Fitting a minibinder to a Roseobacteraceae cupin

A glutamate juts from a loop of the target, offering its negative charge right beside a glycine whose backbone is open to hydrogen bonds. Nearby lie a hydrophobic patch built on isoleucines and a short helix carrying both acidic and basic side chains. This site belongs to an (S)-ureidoglycine aminohydrolase cupin domain-containing protein from Roseobacteraceae.

Target sequence: MTAAAGQGAFCPQTDIPNPETPMSLLVPLDPSPDFAPKEATAAPERLLEGAPSFKTWELDTALAEAAKWGKIRTGIWEATAGKTISIKGETFEFCHILSGRCEISEDGGETHVFGAGDSFVMKPGFTGSRNTLETVKKIFVIAS

The starting design is a 63-residue minibinder: QSELERIKRRLKRILKFLKKLAPRYYKRIANAYNLKQLTDEEYVELYKKLSDNDSGDDNIKLQ

The two are predicted to dock like this:
Amino acid sequence: MTAAAGQGAFCPQTDIPNPETPMSLLVPLDPSPDFAPKEATAAPERLLEGAPSFKTWELDTALAEAAKWGKIRTGIWEATAGKTISIKGETFEFCHILSGRCEISEDGGETHVFGAGDSFVMKPGFTGSRNTLETVKKIFVIAS
Amino acid sequence: QSELERIKRRLKRILKFLKKLAPRYYKRIANAYNLKQLTDEEYVELYKKLSDNDSGDDNIKLQ
């Protein structure tokens, strides 16, 4: 999936962008993207229950690759019902739930339920599981 | 505290979690690695392998 060069905010603009033209550094997030997502299912070794499917819309892959402090990824993610292992390793993840319901369970800790309007963070080192109860749509910011 | 020490500590916790919650996956790892005598390189390799490394939370096969 590739965002077209015309995704940037040009004003005034009809020209095709070229490498020497400055691109916008303000990138709005559309929670209902009009481009095709990457689609996937859970890897067998991470699947605990159900047969969840996933859709990922990457907001800006240029930032993810060029960030001086590491990769920063932002976007929209959807998952249907199912339970999977979640092991963050060196990854930080911020999530804001737009719709649906899920449980996040930390190994040796508590289970929290999140629904529309809720936000949470999974810090590096988080080990546990995610159980999607009703199809979840979320905004994510991932640093790695 | 060194980065390697952090990785070893986290990996031990991950393996204990997997042995409990996903024993078939744990067994596959134990067949591929000598978990009692991991080298420093194997600690790093296995830690990266078991950690989420794709969009969202999961290892994702592209459709």

All structures and outcomes here are computational predictions, judged at the binding interface rather than measured.

The binder has three helices and a polar tail. Its R6 and R10, in the first helix, form salt bridges with that glutamate, target E90, while its I14 and F17 cover target I87 and I85. The second helix faces target E45, and the third runs past target G89 and R46 into the tail. Each trial alters the best design so far, called the parent, and is compared with it.

Trial 1 makes the change L50F in the binder's third helix, and predicted binding is weaker. The leucine's backbone hydrogen-bonds to target R46, whereas the phenylalanine rests against target I87 without that bond. Binder S51 also loses its backbone bond to R46, and binder R10 its bond to the backbone of target G89. The larger ring may nudge the helix out of position. The starting design remains the parent.

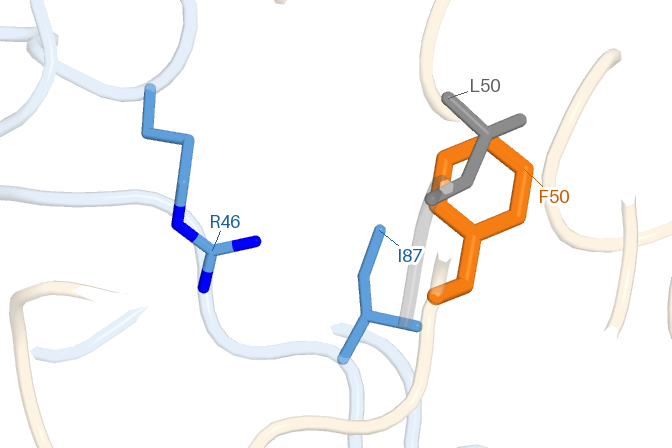
L50F near target R46 and I87, with the old side chain in gray, the new one in orange and target residues in blue. The close-ups each come from a single predicted structure, whose polar contacts are dashed; the description keeps to bonds found in a majority of the models.

Trial 2 pairs Y47F in the third helix with S51L just beyond it. Computed binding goes down sharply. Phenylalanine still lies against target G89 and E90, but it lacks the hydroxyl with which tyrosine hydrogen-bonds to them. The leucine keeps the backbone bond to target R46 and adds contact with G89. Losing the hydroxyl is a plausible cost, though the bulkier leucine could share the blame. Neither change is kept.

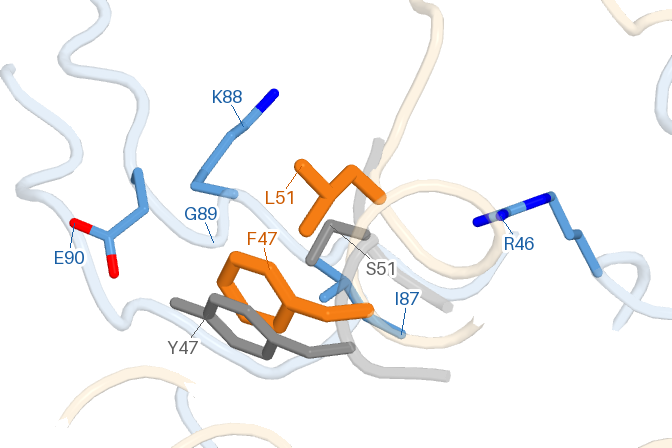
Y47F and S51L beside target R46, G89 and E90.

In trial 3, Y25M in the second helix is predicted to weaken binding. Both side chains lean on target E45, so the contacts do not explain the difference. The tyrosine stays.

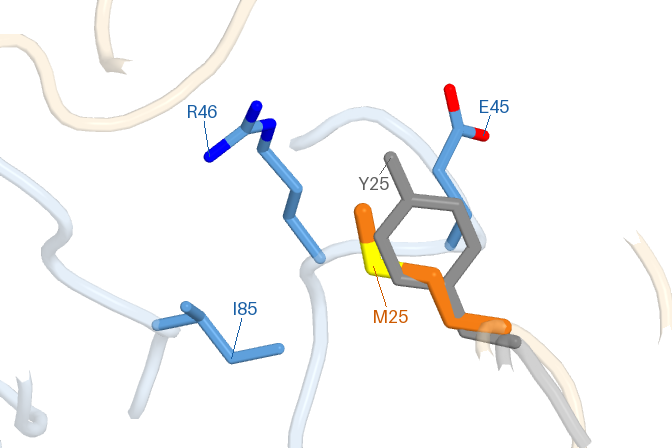
Y25M with target E45, R46 and I85.

Trial 4 introduces A22K in the loop after the first helix, and predicted binding is stronger. Alanine only grazes target I85. Lysine stretches along target E45 and I85 and hydrogen-bonds to the backbone of target P44 and L47. Carbonyl oxygens near the end of a helix are good partners for an ammonium group, which probably accounts for the gain. A22K joins the parent.

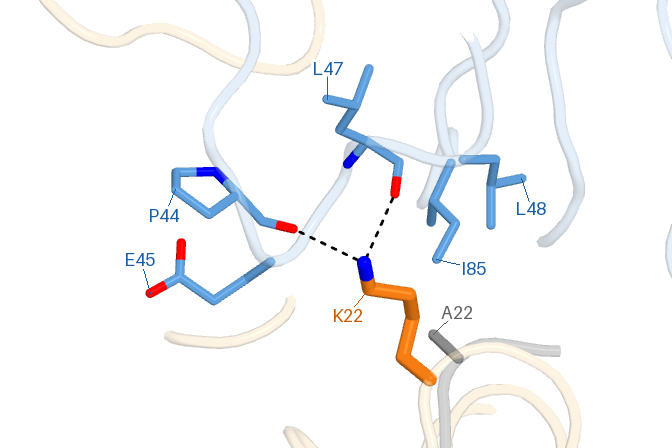
A22K among target P44, E45, L47, L48 and I85.

Trial 5 tries Y25K in the second helix, a change computed to be strongly unfavorable. The lysine touches target E45, as the tyrosine does, but forms no salt bridge with it, and binder R10 loses its bond to the backbone of target G89. Placing opposite charges close together does not guarantee that they pair, and here a new charge may sit poorly near the binder's own K22 and R28. The change is dropped.

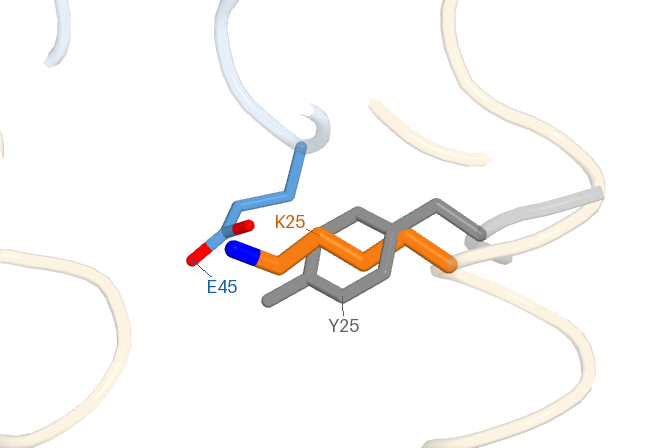
Y25K next to target E45.

Trial 6 moves to the tail with S55D and D57N, and computed binding is about the same. Serine's hydrogen bond to target R73 gives way to one from the aspartate's backbone, with the new negative charge close to target E58. The asparagine stays against target W77 and adds a hydrogen bond to target K138. Gains and costs may cancel, and the parent stands.

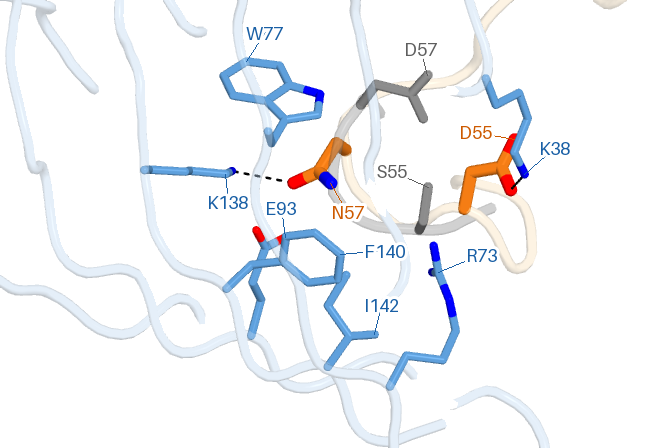
S55D and D57N near target R73, W77 and K138.

Trial 7 combines S55D with D58G, also in the tail. Predicted binding hardly moves. Binder position 55 now only brushes target R73, and the glycine gives up a salt bridge with target R130. Meanwhile, binder I60 gains a backbone bond with target T41 and contact with target A43, while binder D57 approaches the like charge of target E93. The tail seems able to trade one set of partners for another. Neither change is retained.

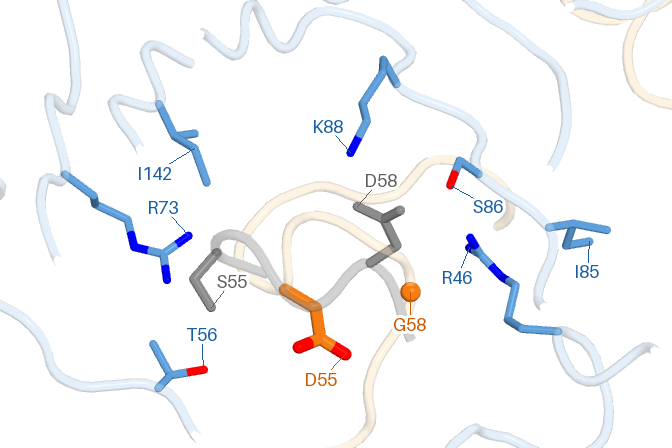
S55D and D58G with target residues including R46 and R73.

Trial 8 tests S55D alone, and computed binding is essentially unchanged. The hydrogen bond to target R73 becomes a salt bridge, but the aspartate also lies near target E58, whose repulsion may offset the attraction. The parent still carries only A22K.

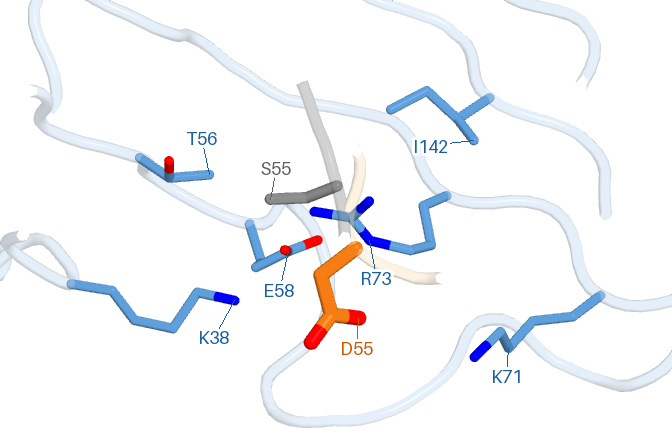
S55D beside target E58, K71 and R73.

Trial 9 brings together L18A in the first helix and S51R at the start of the tail. The pair is predicted to diminish binding greatly. In the parent, the leucine lightly touches target I85 and I87, and the serine skims target R46 and the loop from I87 to G89. The variant cannot be placed reliably on the target, so its contacts are unknown. Alanine might undermine the binder's own packing, or arginine might crowd the loop. Both are discarded.

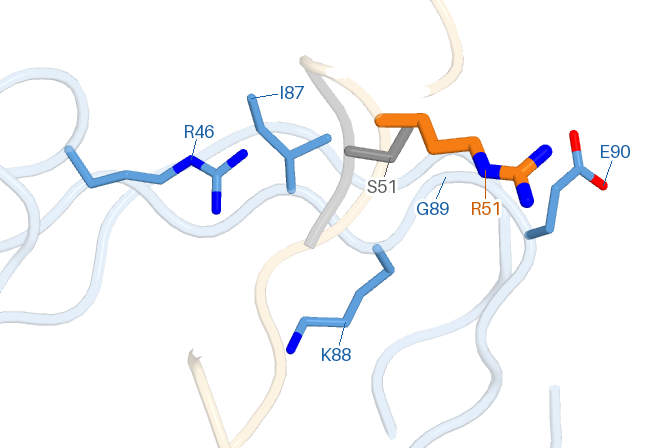
S51R with target R46 and the target loop from I87 to E90.

With trial 10, F17H in the first helix and G56D in the tail, computed binding goes down. Histidine keeps the ring's contacts with target D107, T127 and G128 and hydrogen-bonds to the G128 backbone, but lets go of target I85. The aspartate puts a negative charge near target E93, which glycine scarcely meets. Either could be costly, even though binder L18 and L21 settle onto the target's isoleucines. The parent is unchanged.

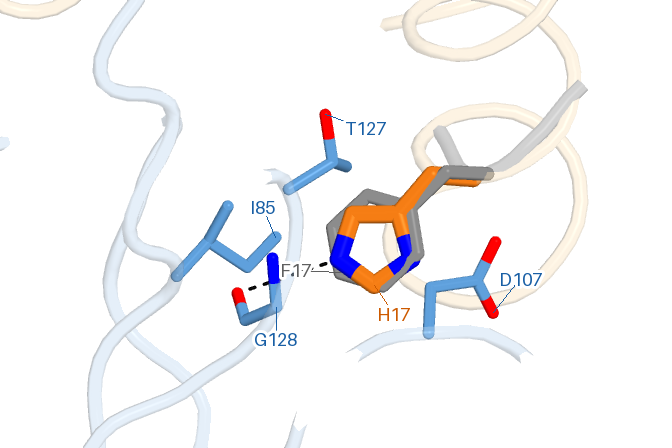
F17H against target I85, D107, T127 and G128.

Trial 11 makes I14F in the first helix and L50I in the third, leaving predicted binding about level. Phenylalanine keeps the contact with target I87 and extends to target G89, G125 and T127. The new isoleucine preserves the backbone bond to target R46. The contacts do not reveal why this broader coverage brings no benefit, and the pair is set aside.

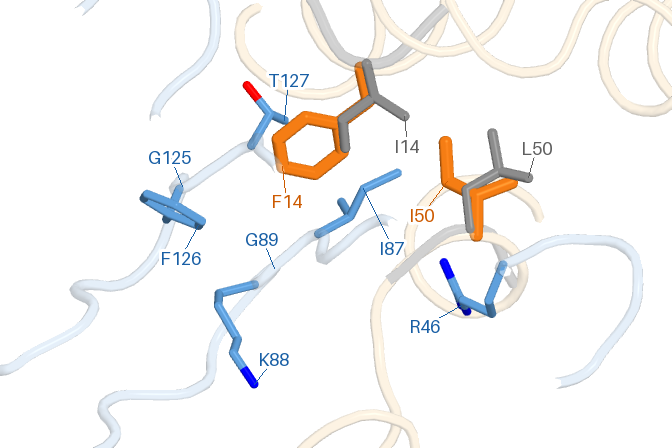
I14F and L50I near target R46, I87, G89, G125 and T127.

Trial 12 couples K20M in the first helix with D54G in the tail, and is predicted to strengthen binding. Methionine gives up lysine's salt bridge with target D107 and finds no lasting partner. Glycine, like the aspartate before it, makes only glancing contact. Next door, however, binder N53 gains a backbone bond to target R73, and binder D52 shifts its packing from target I87 to K88. Glycine's flexibility may help the tail settle, but neither change is tested alone. Both enter the parent alongside A22K.

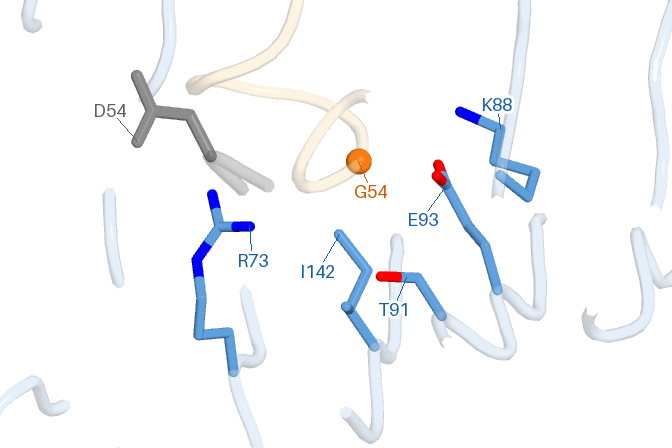
D54G near target R73, K88 and E93, with the old binder laid onto the new pose.

Trial 13 alters both ends of the tail with S51D and Q63N. Predicted binding is much weaker. Where serine makes only light contact, aspartate hydrogen-bonds to target T91 and the backbone of target G89 and E90. Farther along, binder S55 loses its hold on target R73 and F140, and binder G56 its bond to target K38. Binder position 63 has no stable contact in either form, so suspicion falls on the aspartate, which may be costly to tuck beside acidic E90. Neither change goes forward.

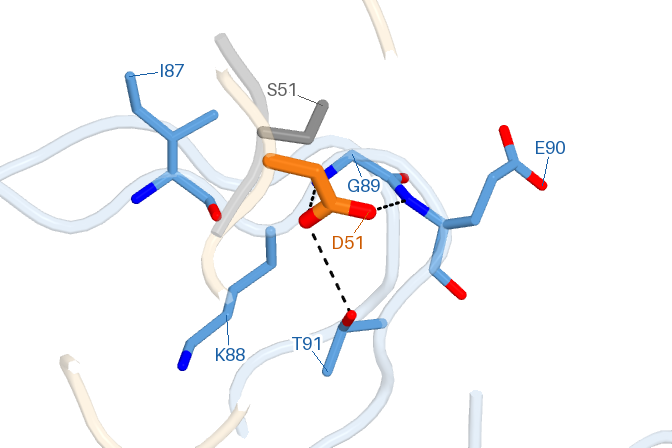
S51D beside target G89, E90 and T91.

In trial 14, the tail changes D52L and N59Y are computed to be unfavorable. Leucine keeps the backbone-to-backbone bond with target I87, but cannot reproduce aspartate's side-chain bond to that backbone or its salt bridge with target K88. Tyrosine lies on target A40 and F54, without asparagine's backbone bond to target A43. Binder Y47 and N53 also lose bonds to target G89 and R73. Trading polar interactions for packing seems a poor exchange here, and the parent stays.

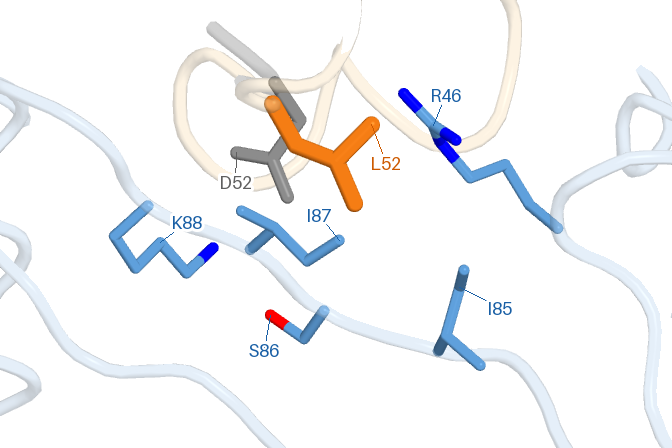
D52L with target R46, S86, I87 and K88.

Trial 15 joins Y25L in the second helix to D57N in the tail, and computed binding goes up. Leucine rests on target E45, as tyrosine does. The aspartate forms salt bridges with target K38 and R73 but sits near target E58, whereas the neutral asparagine lies against target A40 and F54. The whole binder shifts, its R10 bonding to the backbone of target P124 in place of G89, and its K49 and D52 engaging target R46. D57N made no clear difference in trial 6, but with another parent and partner, so the credit cannot be divided. Both changes pass into the parent.

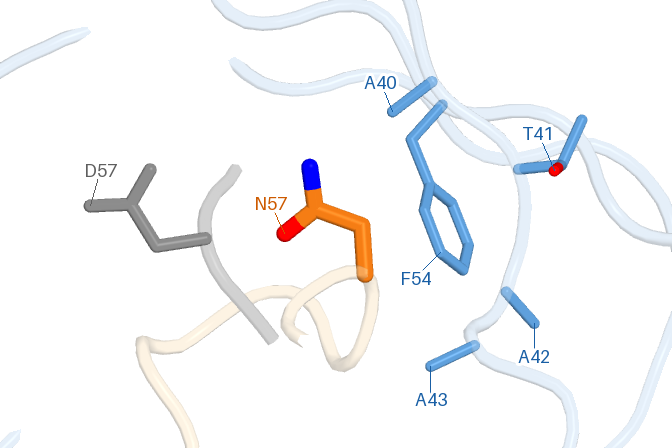
D57N near target A40, A43 and F54, with the old binder laid onto the new pose.

Trial 16 places S51P at the start of the tail and is predicted to weaken binding severely. Serine's backbone bond to target R46 disappears, leaving proline with only faint contact. The binder shifts, and its K49 loses a bond to R46, its R10 a bond to target P124 and its K22 contact with target L48. Proline's restricted backbone probably distorts the exit from the third helix. The serine is kept.

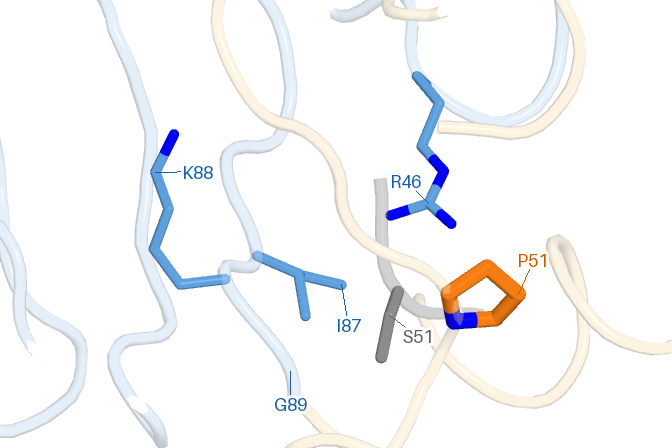
S51P beside target R46, I87, K88 and G89.

Trial 17 makes I14W in the first helix and Y47S in the third. Computed binding goes down steeply. In the parent, the isoleucine covers target I87 and the tyrosine hydrogen-bonds to target G89 and E90, but no trustworthy arrangement emerges for the variant. Serine is probably too short to replace tyrosine, and tryptophan may be too large for its spot. Both changes are left behind.

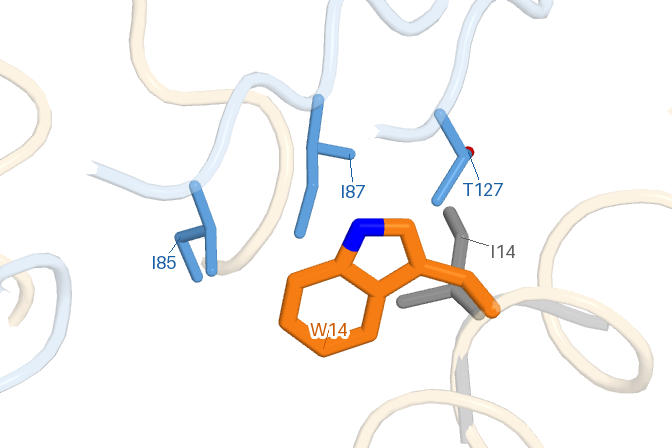
I14W near target I85, I87 and T127, with the variant laid onto the earlier design's pose.

The best design is the one from trial 15, carrying K20M, A22K, Y25L, D54G and D57N. Its predicted binding is far stronger than the starting design's, and its interface is modelled with confidence.

Final sequence: QSELERIKRRLKRILKFLKMLKPRLYKRIANAYNLKQLTDEEYVELYKKLSDNGSGNDNIKLQ

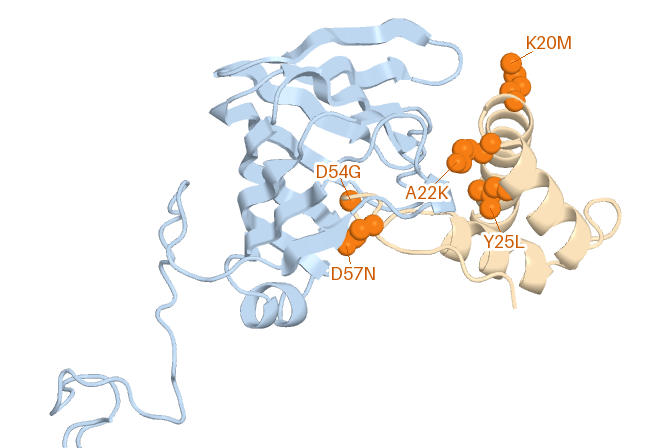
The final complex, with the target in pale blue, the binder in pale orange and side chains that differ from the start as orange spheres.

The predictions favor a binder that surrounds target E90 and the nearby backbone with hydrogen-bond donors, here R6, R10 and Y47, and covers target I85 and I87 with hydrophobic side chains such as I14 and F17. They favor lysine at binder position 22, reaching the backbone of target P44 and L47, which is the only gain traced to a single change. At binder position 25, tyrosine fares better than methionine and much better than lysine, while leucine does well together with D57N.

In the binder's tail, the predictions favor a small serine at 51, an aspartate at 52 to meet target I87 and K88, and a backbone free to bond with target R46. Glycine at 54 and asparagine at 57 belong to favorable pairs. The changes to be wary of are those that remove the phenol of binder Y47, put an acid beside target E93 at position 56, or replace S51. Leucine, arginine, aspartate and proline at that last position all accompany large losses in predicted binding, though only proline is tested alone.